The starting design was a 122-residue nanobody, modelled against the bacterial small ribosomal subunit protein bS6 with its CDR2 loop along a helix and its CDR3 loop across the neighboring sheet.

Target sequence: MRRYEVMLILPAEADESVIGQAVERITKVVAEGGGAVGNIDRWGRKRLAFEIAKQNEGYYVVVDFAAEPTVITELERTLHLADEVLRFKVVVKGAAA

Starting nanobody: EVQLVESGGGVVQPGGSLRLSCAASGFTESIGDMYWYRQAAGIERELIASITIYGYAYYVDSVKGRFTISRDNSENTMYLQMNSLRAEDTGLYYCASDEATALTFDPEDFYWGQGTLVTVSS

Predicted complex (target, then binder):
């Protein structure tokens, strides 16, 4: 079990329903793999350093979670297919405490 | 220390193909996501494709369906297969990457290569 963060970029105008849907996708994949979601940190609307789908802003959310490394492939696959997720990045935080 | 070296650029006709490579070395931790940027004359450097550590790729609309990004983590190398090249694809192509622990999409936080020139001339 390792600790990760995933940073999501959602549409800048994402409402609570869209944000909740994205977080739920993460929660389901992580839980199915025996892990657990921790803190959910809404960074809010931020200017993109580059244009994605003709947008120059996005709504940033960072989700902490613990999971087996094998879960990350499925998480990336799920997020890649999600229409509301413009970009994502999974990073390793270190060994679970 | 960290080095990214692009290769494979050249001169091609419209409709032609090129395959770019980016060899990475000098990382003390794992290489994170990898990116291809391009810079045409008079334009700021723009992201055109990226690929995560785990192999998922993103493309901007202007190259989607024509370009394919891939990576070989055992050789620390990323590739960009460019098909159906157009005159507007002309420019310097840059490889970029970050550390596997970096939570950023900001280009100022990336490591950068020197660029490889692609010229599509009719």
């Amino acid at each position: 079990m390792r600790r990760y963060e995933v940073m999501l970029i959602l549409p800048a105008e994402a409402d609570e329903s869209v944000i909740g849907q994205a977080v739920e996708r993460i929660t389901k994949v992580v839980a199915e793999g025996g892990g657990a979601v921790g803190n959910i940190d809404r960074w809010g609307r931020k200017r993109l350093a580059f244009e994605i789908a003709k947008q120059n802003e996005g709504y940033y959310v960072v989700v902490d979670f613990a999971a087996e490394p094998t879960v990350i492939t499925e998480l990336e696959r799920t997020l890649h297919l999600a229409d509301e997720v413009l970009r994502f990045k999974v990073v390793v935080k270190g060994a679970a405490a | 220390e960290v080095q990214l070296v692009e290769s494979g650029g050249g001169v091609v006709q419209p409709g032609g193909s090129l395959r770019l490579s980016c060899a990475a070395s000098g990382f003390t931790e794992s290489i994170g996501d990898m990116y291809w940027y391009r810079q045409a004359a008079g334009i700021e450097r723009e992201l055109i494709a990226s690929i995560t550590i785990y192999g998922y790729a993103y493309y901007v609309d202007s190259v989607k369906g024509r370009f394919t990004i891939s990576r070989d983590n055992s050789e620390n190398t990323m590739y960009l297969q460019m098909n159906s090249l157009r005159a507007e694809d002309t420019g310097l192509y840059y490889c970029a990457s970050d550390e596997a622990t970096a939570l950023t999409f900001d280009p100022e936080d990336f490591y950068w290569g020197q660029g490889t020139l692609v010229t599509v001339s009719s």

Numbering is sequential along each chain and follows no antibody scheme. In CDR2, Thr52, Tyr54 and Tyr56 met the target's helix between Ile72 and His80, while Ser50 and Tyr58 reached target Arg87. In CDR3, Leu103 and Phe105 covered a largely hydrophobic surface around target Met7. Target Lys89 lay against the binder's Asp33, formed a salt bridge with its Asp98 and shared a backbone hydrogen bond with its Ala102. Every structure and binding effect described here was predicted by computation, and none was measured.

Trial 1 combined Thr101Leu and Thr104Tyr in CDR3, and predicted binding was reduced. Binder Thr101 had only grazed target Val91 and Val92, and Thr104 had grazed target Met7 and Lys89. The variant could not be placed reliably on the target, so no contacts showed which substitution was responsible. Neither was kept.

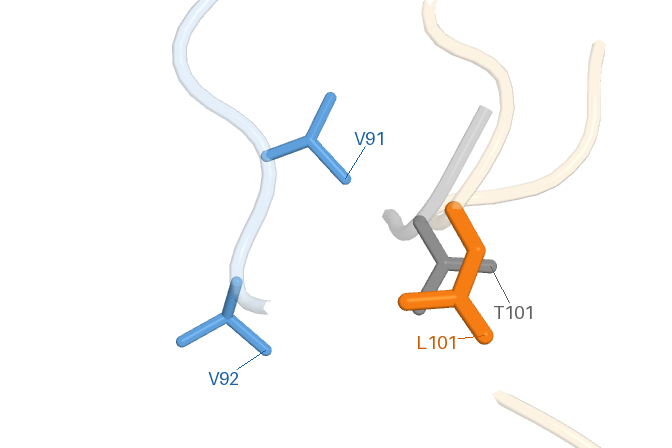
Thr101Leu beside target Val91 and Val92, with the old side chain in gray, the new one in orange and target residues in blue. Throughout, dashed lines are the polar contacts of just the one model drawn; the text goes by what most predictions agree on, which may be fewer bonds.

Trial 2 made Asp33Tyr in CDR1, and computed binding went up. The aspartate had simply rested against target Lys89. The tyrosine packed against both Phe88 and Lys89 and hydrogen-bonded to the target backbone at Phe88 and Val90. A ring tipped with a hydroxyl probably suited this strand by supplying packing surface and a polar partner together. Nearby, binder Tyr58 gained a hydrogen bond to target His80, while binder Tyr56 lost one to the backbone of Arg77. This became the best design so far.

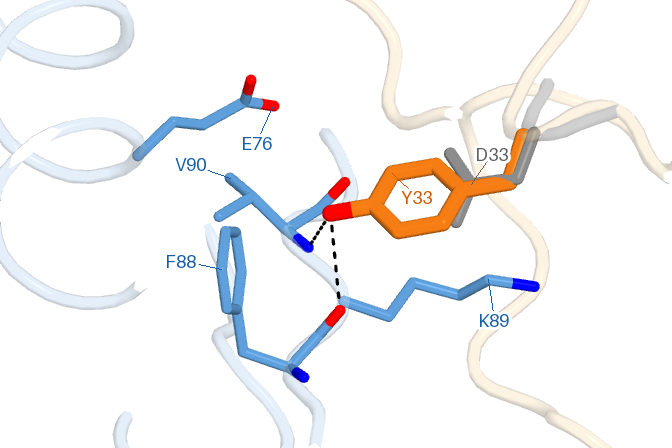
Asp33Tyr with target Glu76, Phe88, Lys89 and Val90.

In trial 3, Thr52Ser in CDR2 left predicted binding essentially unchanged. Serine preserved the hydrogen bond to target Glu76 but, lacking threonine's methyl group, no longer leaned on target Phe88. Other contacts were both lost and gained, with binder Tyr54 reaching target Tyr4 and Pro69, so the changes may have balanced. Thr52 stayed.

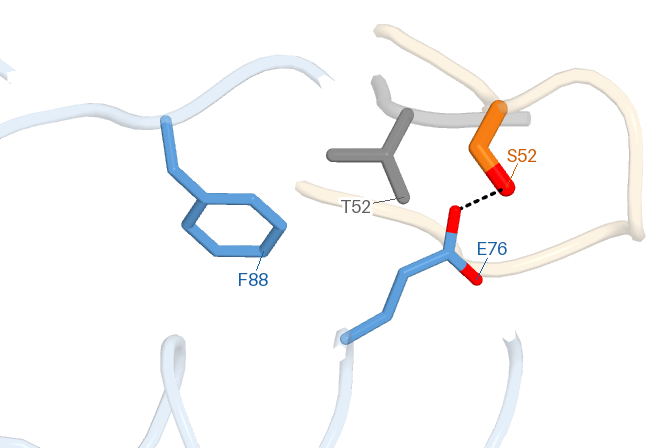
Thr52Ser beside target Glu76 and Phe88.

Trial 4 introduced Tyr56Phe in CDR2, and predicted affinity rose. Either ring lay against Glu76, Arg77 and His80 on the target helix, so the contacts did not explain the gain. Possibly the tyrosine hydroxyl, which by then had no steady hydrogen bond to the target, was costly to withdraw from water. Phe56 was carried forward with Tyr33.

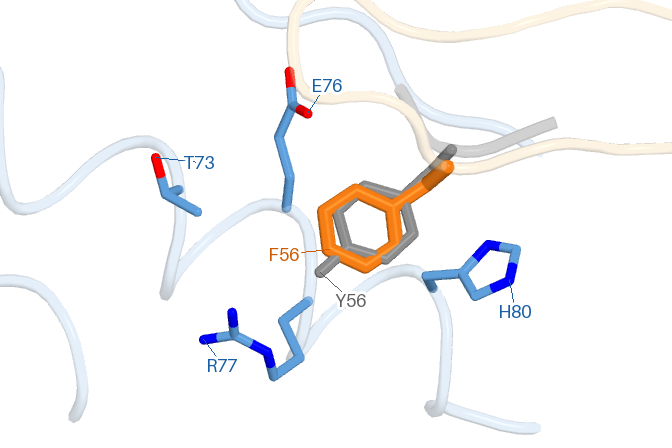
Tyr56Phe with target Thr73, Glu76, Arg77 and His80.

Thr101Leu, made alone in trial 5, was predicted to be harmful. Where the threonine had brushed target Val91 and Val92, leucine packed against Val92. Binder Glu99 gained a backbone hydrogen bond to target Lys89, while binder Tyr54 lost one to target Glu76. This exchange offered no clear reason for the decline, and the leucine was dropped.

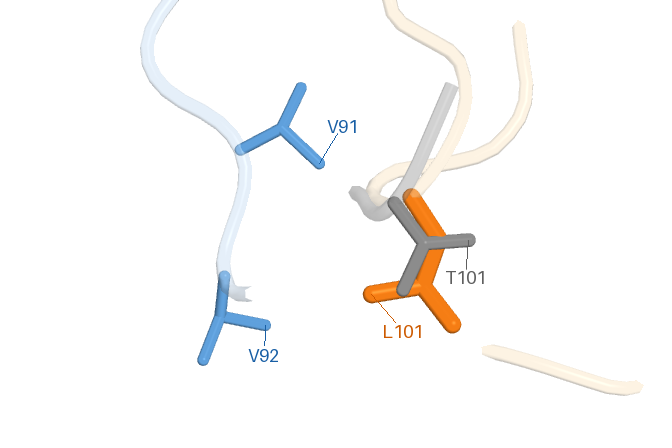
Thr101Leu next to target Val91 and Val92.

Trial 6 paired Phe56Tyr with Asp98Tyr in CDR3, and computed binding went down sharply. The variant had no dependable pose and was discarded. Tyr56 merely restored the design from trial 2, which had docked, so the loss of a pose pointed to Asp98Tyr. Replacing the salt bridge partner of target Lys89 with a bulky, neutral ring was the likely difficulty.

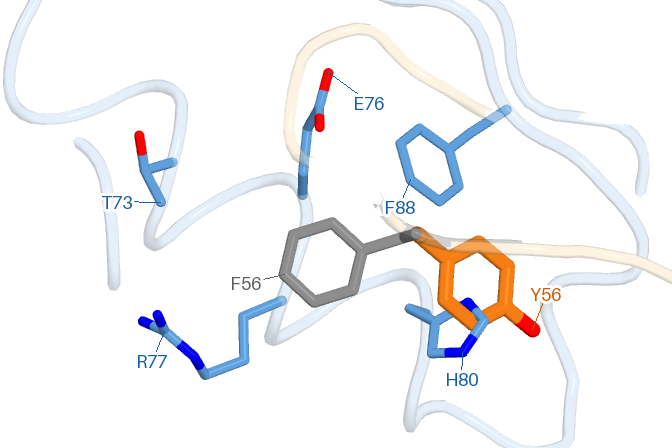
Phe56Tyr, with the variant laid onto the earlier design's pose, near target Thr73, Glu76, Arg77, His80 and Phe88.

With Ala102Gln and Leu103Gly in CDR3, trial 7 underperformed in silico by a wide margin. Gln102 retained the backbone hydrogen bond to target Lys89. Leu103, however, had nestled among target Glu5, Met7, Trp43, Val62 and Val91, and glycine hardly reached even Met7 and Val91. Uncovering this patch probably caused much of the loss, although the substitutions were not separated. Both were rejected.

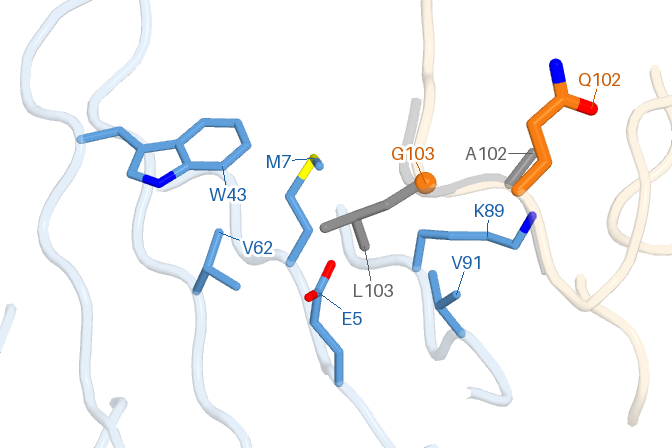
Leu103Gly and Ala102Gln with target Glu5, Met7, Trp43, Val62, Lys89 and Val91.

Trial 8 made Phe56Leu and Leu103Ile, and predicted affinity fell steeply. Leu56 held on to target Glu76 and His80 but lost Arg77, while Ile103 reached only target Met7 and Val91. Both replacements were hydrophobic, which suggested that shape mattered: leucine lacks a broad ring, and isoleucine branches closer to the backbone than leucine does. Their shares of the loss were unknown, and neither was kept.

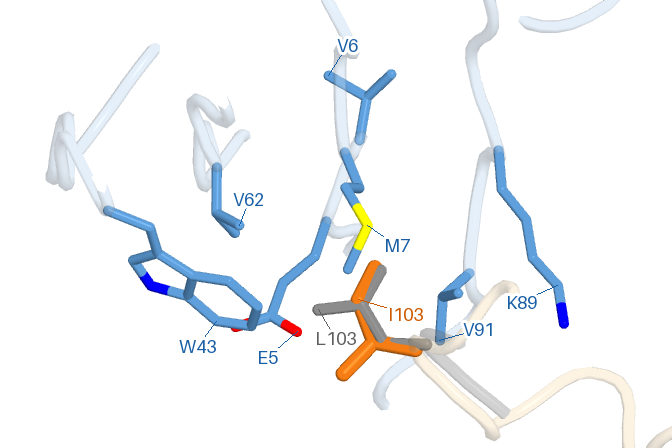
Leu103Ile among target residues including Glu5, Met7, Trp43, Val62 and Val91.

In trial 9, Tyr33Asp came with Tyr54Glu in CDR2, and predicted binding was greatly reduced. Asp33 gave up the hydrogen bonds to the target strand and made only slight contact with Lys89. Glu54 lay against target Ile72, Thr73 and Glu76 as the tyrosine had, trading a backbone hydrogen bond with Glu76 for a hydrogen bond to Thr73. Given trial 2, removing Tyr33 was the likelier cause. The pair was set aside.

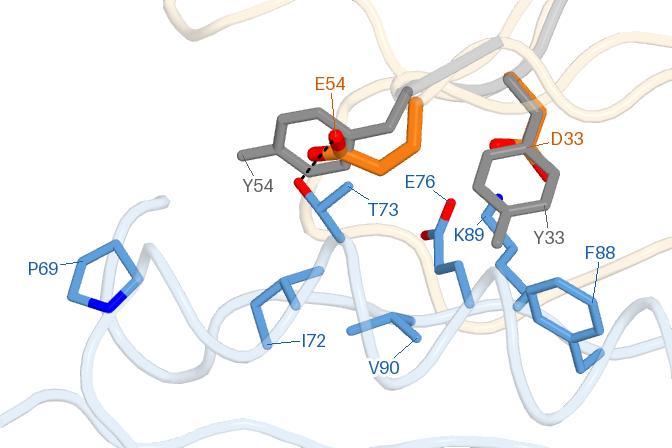
Tyr54Glu and Tyr33Asp with target Ile72, Thr73, Glu76, Phe88, Lys89 and Val90.

Trial 10 tested Tyr33Glu with Tyr54Ser, and computed binding went down. Glu33 formed a salt bridge with target Arg87 and still touched Lys89, but lost the hydrogen bonds to the strand's backbone. Ser54 hydrogen-bonded to target Glu76 without packing against the helix. The new polar contacts apparently could not replace what the rings had supplied, and both tyrosines remained.

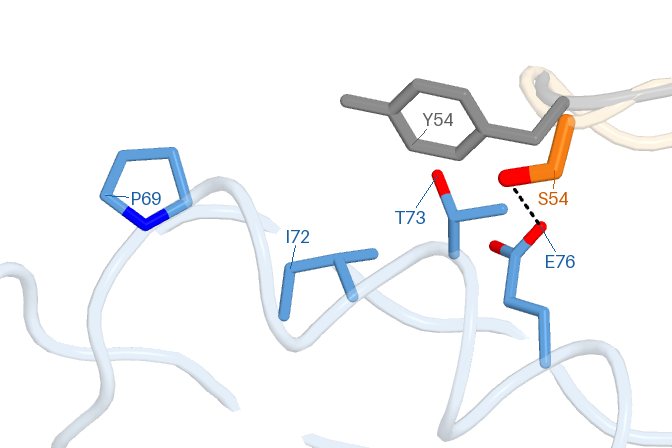
Tyr54Ser near target Pro69, Ile72, Thr73 and Glu76.

Thr104Asp, the sole substitution in trial 11, was predicted to be very harmful. Both side chains only skimmed target Met7 and Lys89, so the contacts left the result unexplained. One plausible cost was bringing a carboxylate, which is strongly hydrated, close to the hydrophobic face of the sheet. The change was not adopted.

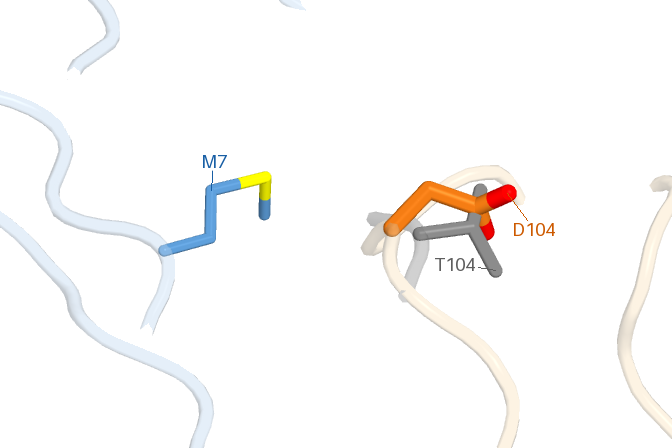
Thr104Asp beside target Met7.

Trial 12 made Thr52Phe, and predicted affinity fell a long way. Threonine had hydrogen-bonded to target Glu76 and fitted against Phe88, whereas the variant had no trustworthy placement. Since serine had been tolerated, the site seemed to suit a small residue with a hydroxyl. Phenylalanine could not make that hydrogen bond and may have been too large. Thr52 was retained.

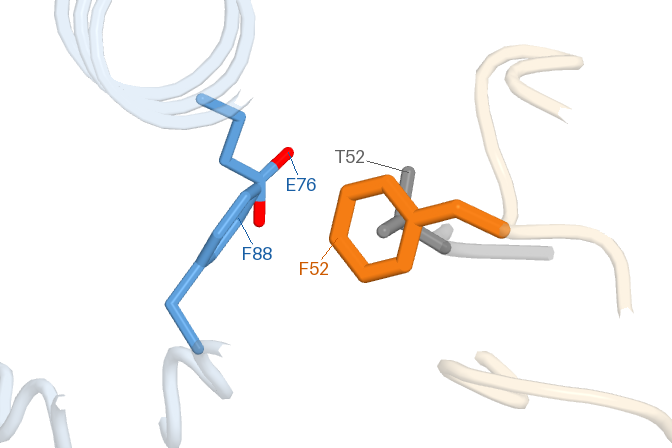
Thr52Phe with target Glu76 and Phe88.

After Tyr33Asn in trial 13, predicted binding was much reduced. Asparagine scarcely met target Lys89 and reproduced neither the packing against Phe88 nor the hydrogen bonds to the strand. Although an amide can bond to a backbone, this one was probably too short to reach it. Tyr33 stayed.

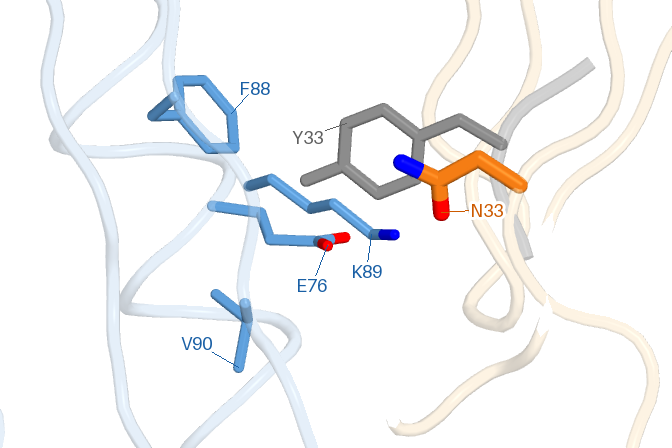
Tyr33Asn near target Glu76, Phe88, Lys89 and Val90.

Trial 14 combined Glu99Asp and Thr104Leu in CDR3 and outperformed the best design so far in silico. Binder position 99 had no lasting target contact before or after. Leu104 replaced threonine's glancing touch with packing against target Met7, Trp43 and Tyr60, plus a backbone hydrogen bond to Lys89, though binder Phe105 lost contact with target Phe88. Wider hydrophobic coverage was the likely benefit, consistent with trial 11, but an effect of Asp99 could not be excluded. Both were carried forward.

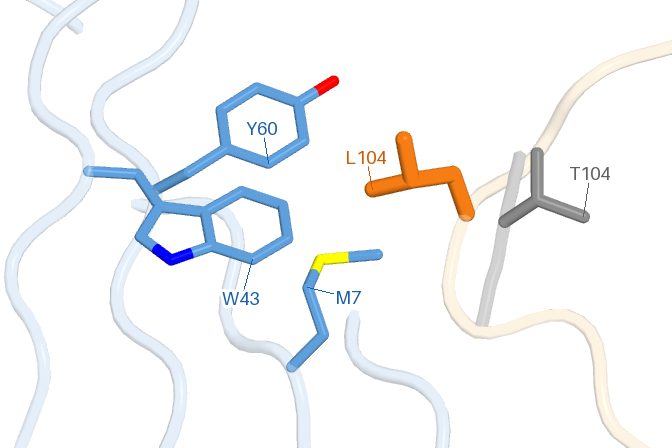
Thr104Leu with target Met7, Trp43 and Tyr60.

In trial 15, Ile53Arg in CDR2 accompanied Leu104Arg, and computed binding went far down. Neither arginine made steady contact with the target. Binder Ile53's backbone hydrogen bond to target Glu76 disappeared, as did those of binder Tyr54 and Ala57 to the helix and all of Leu104's contacts. Long, charged side chains may have unsettled either loop or both, and the pair was discarded.

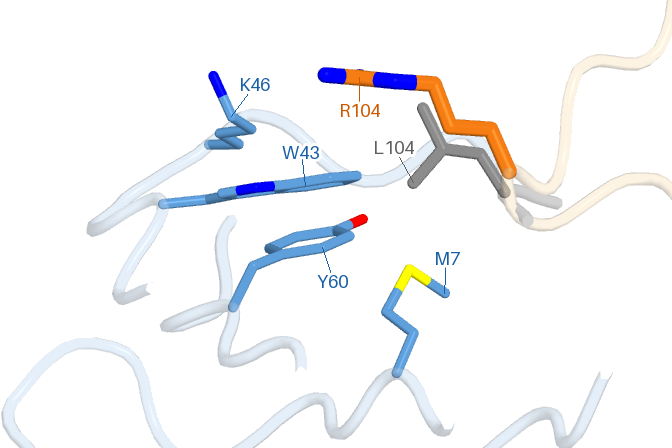
Leu104Arg near target Met7, Trp43, Lys46 and Tyr60.

Trial 16 joined Tyr54Glu with Thr101Ser, and predicted affinity rose. As in trial 9, Glu54 preserved the packing against target Ile72, Thr73 and Glu76 and exchanged the backbone bond with Glu76 for a hydrogen bond to Thr73. Ser101 lightly touched target Val91, where threonine had lacked a steady contact, and binder Leu104 lost its backbone bond to target Lys89. Both substitutions were kept. Neither could be credited alone, but the result supported attributing trial 9's decline to Tyr33Asp.

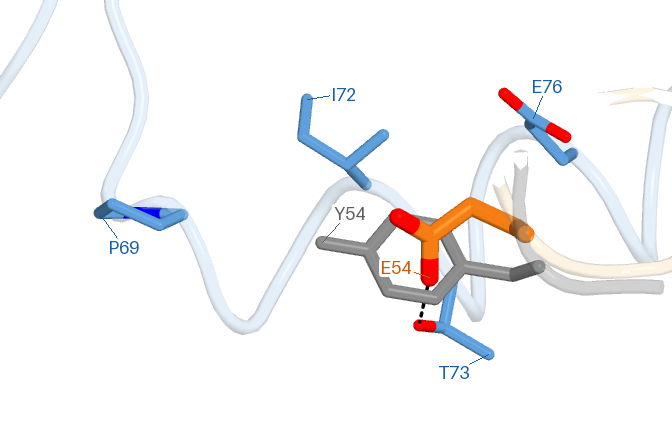
Tyr54Glu beside target Pro69, Ile72, Thr73 and Glu76.

The design from trial 16 was the best overall, carrying Asp33Tyr, Tyr54Glu, Tyr56Phe, Glu99Asp, Thr101Ser and Thr104Leu. Its interface was modelled with confidence, and its predicted binding was greatly improved over the start.

Final nanobody: EVQLVESGGGVVQPGGSLRLSCAASGFTESIGYMYWYRQAAGIERELIASITIEGFAYYVDSVKGRFTISRDNSENTMYLQMNSLRAEDTGLYYCASDDASALLFDPEDFYWGQGTLVTVSS

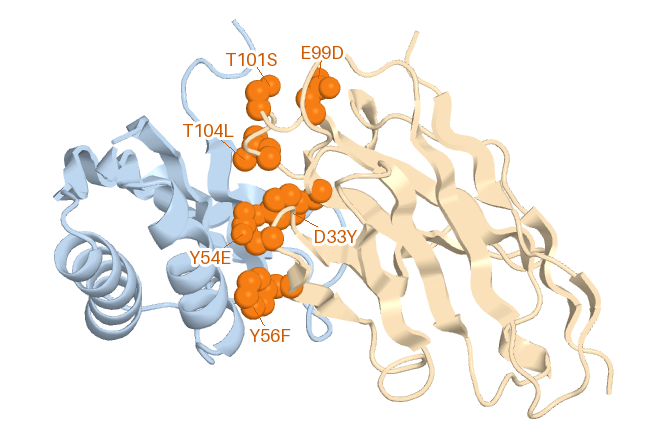
The final complex, with the target in pale blue, the binder in pale orange and the side chains that differ from the start as orange spheres.

Taken together, the predictions favored a binder that engaged both the target's helix and its sheet. They preferred tyrosine at binder position 33, reaching the backbone of target Phe88 and Val90, and Asp98 paired with target Lys89. Along the helix, they favored a small hydroxyl-bearing residue at binder position 52 and phenylalanine at 56, while 54 accommodated tyrosine or glutamate. Over the hydrophobic surface around target Met7 and Trp43, they favored leucines at binder positions 103 and 104, though that evidence came largely from paired substitutions. Binder Phe105 also packed broadly on the sheet but was never varied.

The predictions argued against acidic or short polar residues at binder position 33, a large ring at 52 or 98, leucine at 101 and charge at 104. Less certainly, they also disfavored shrinking or reshaping the binder's Phe56 and Leu103, even when the replacement was hydrophobic.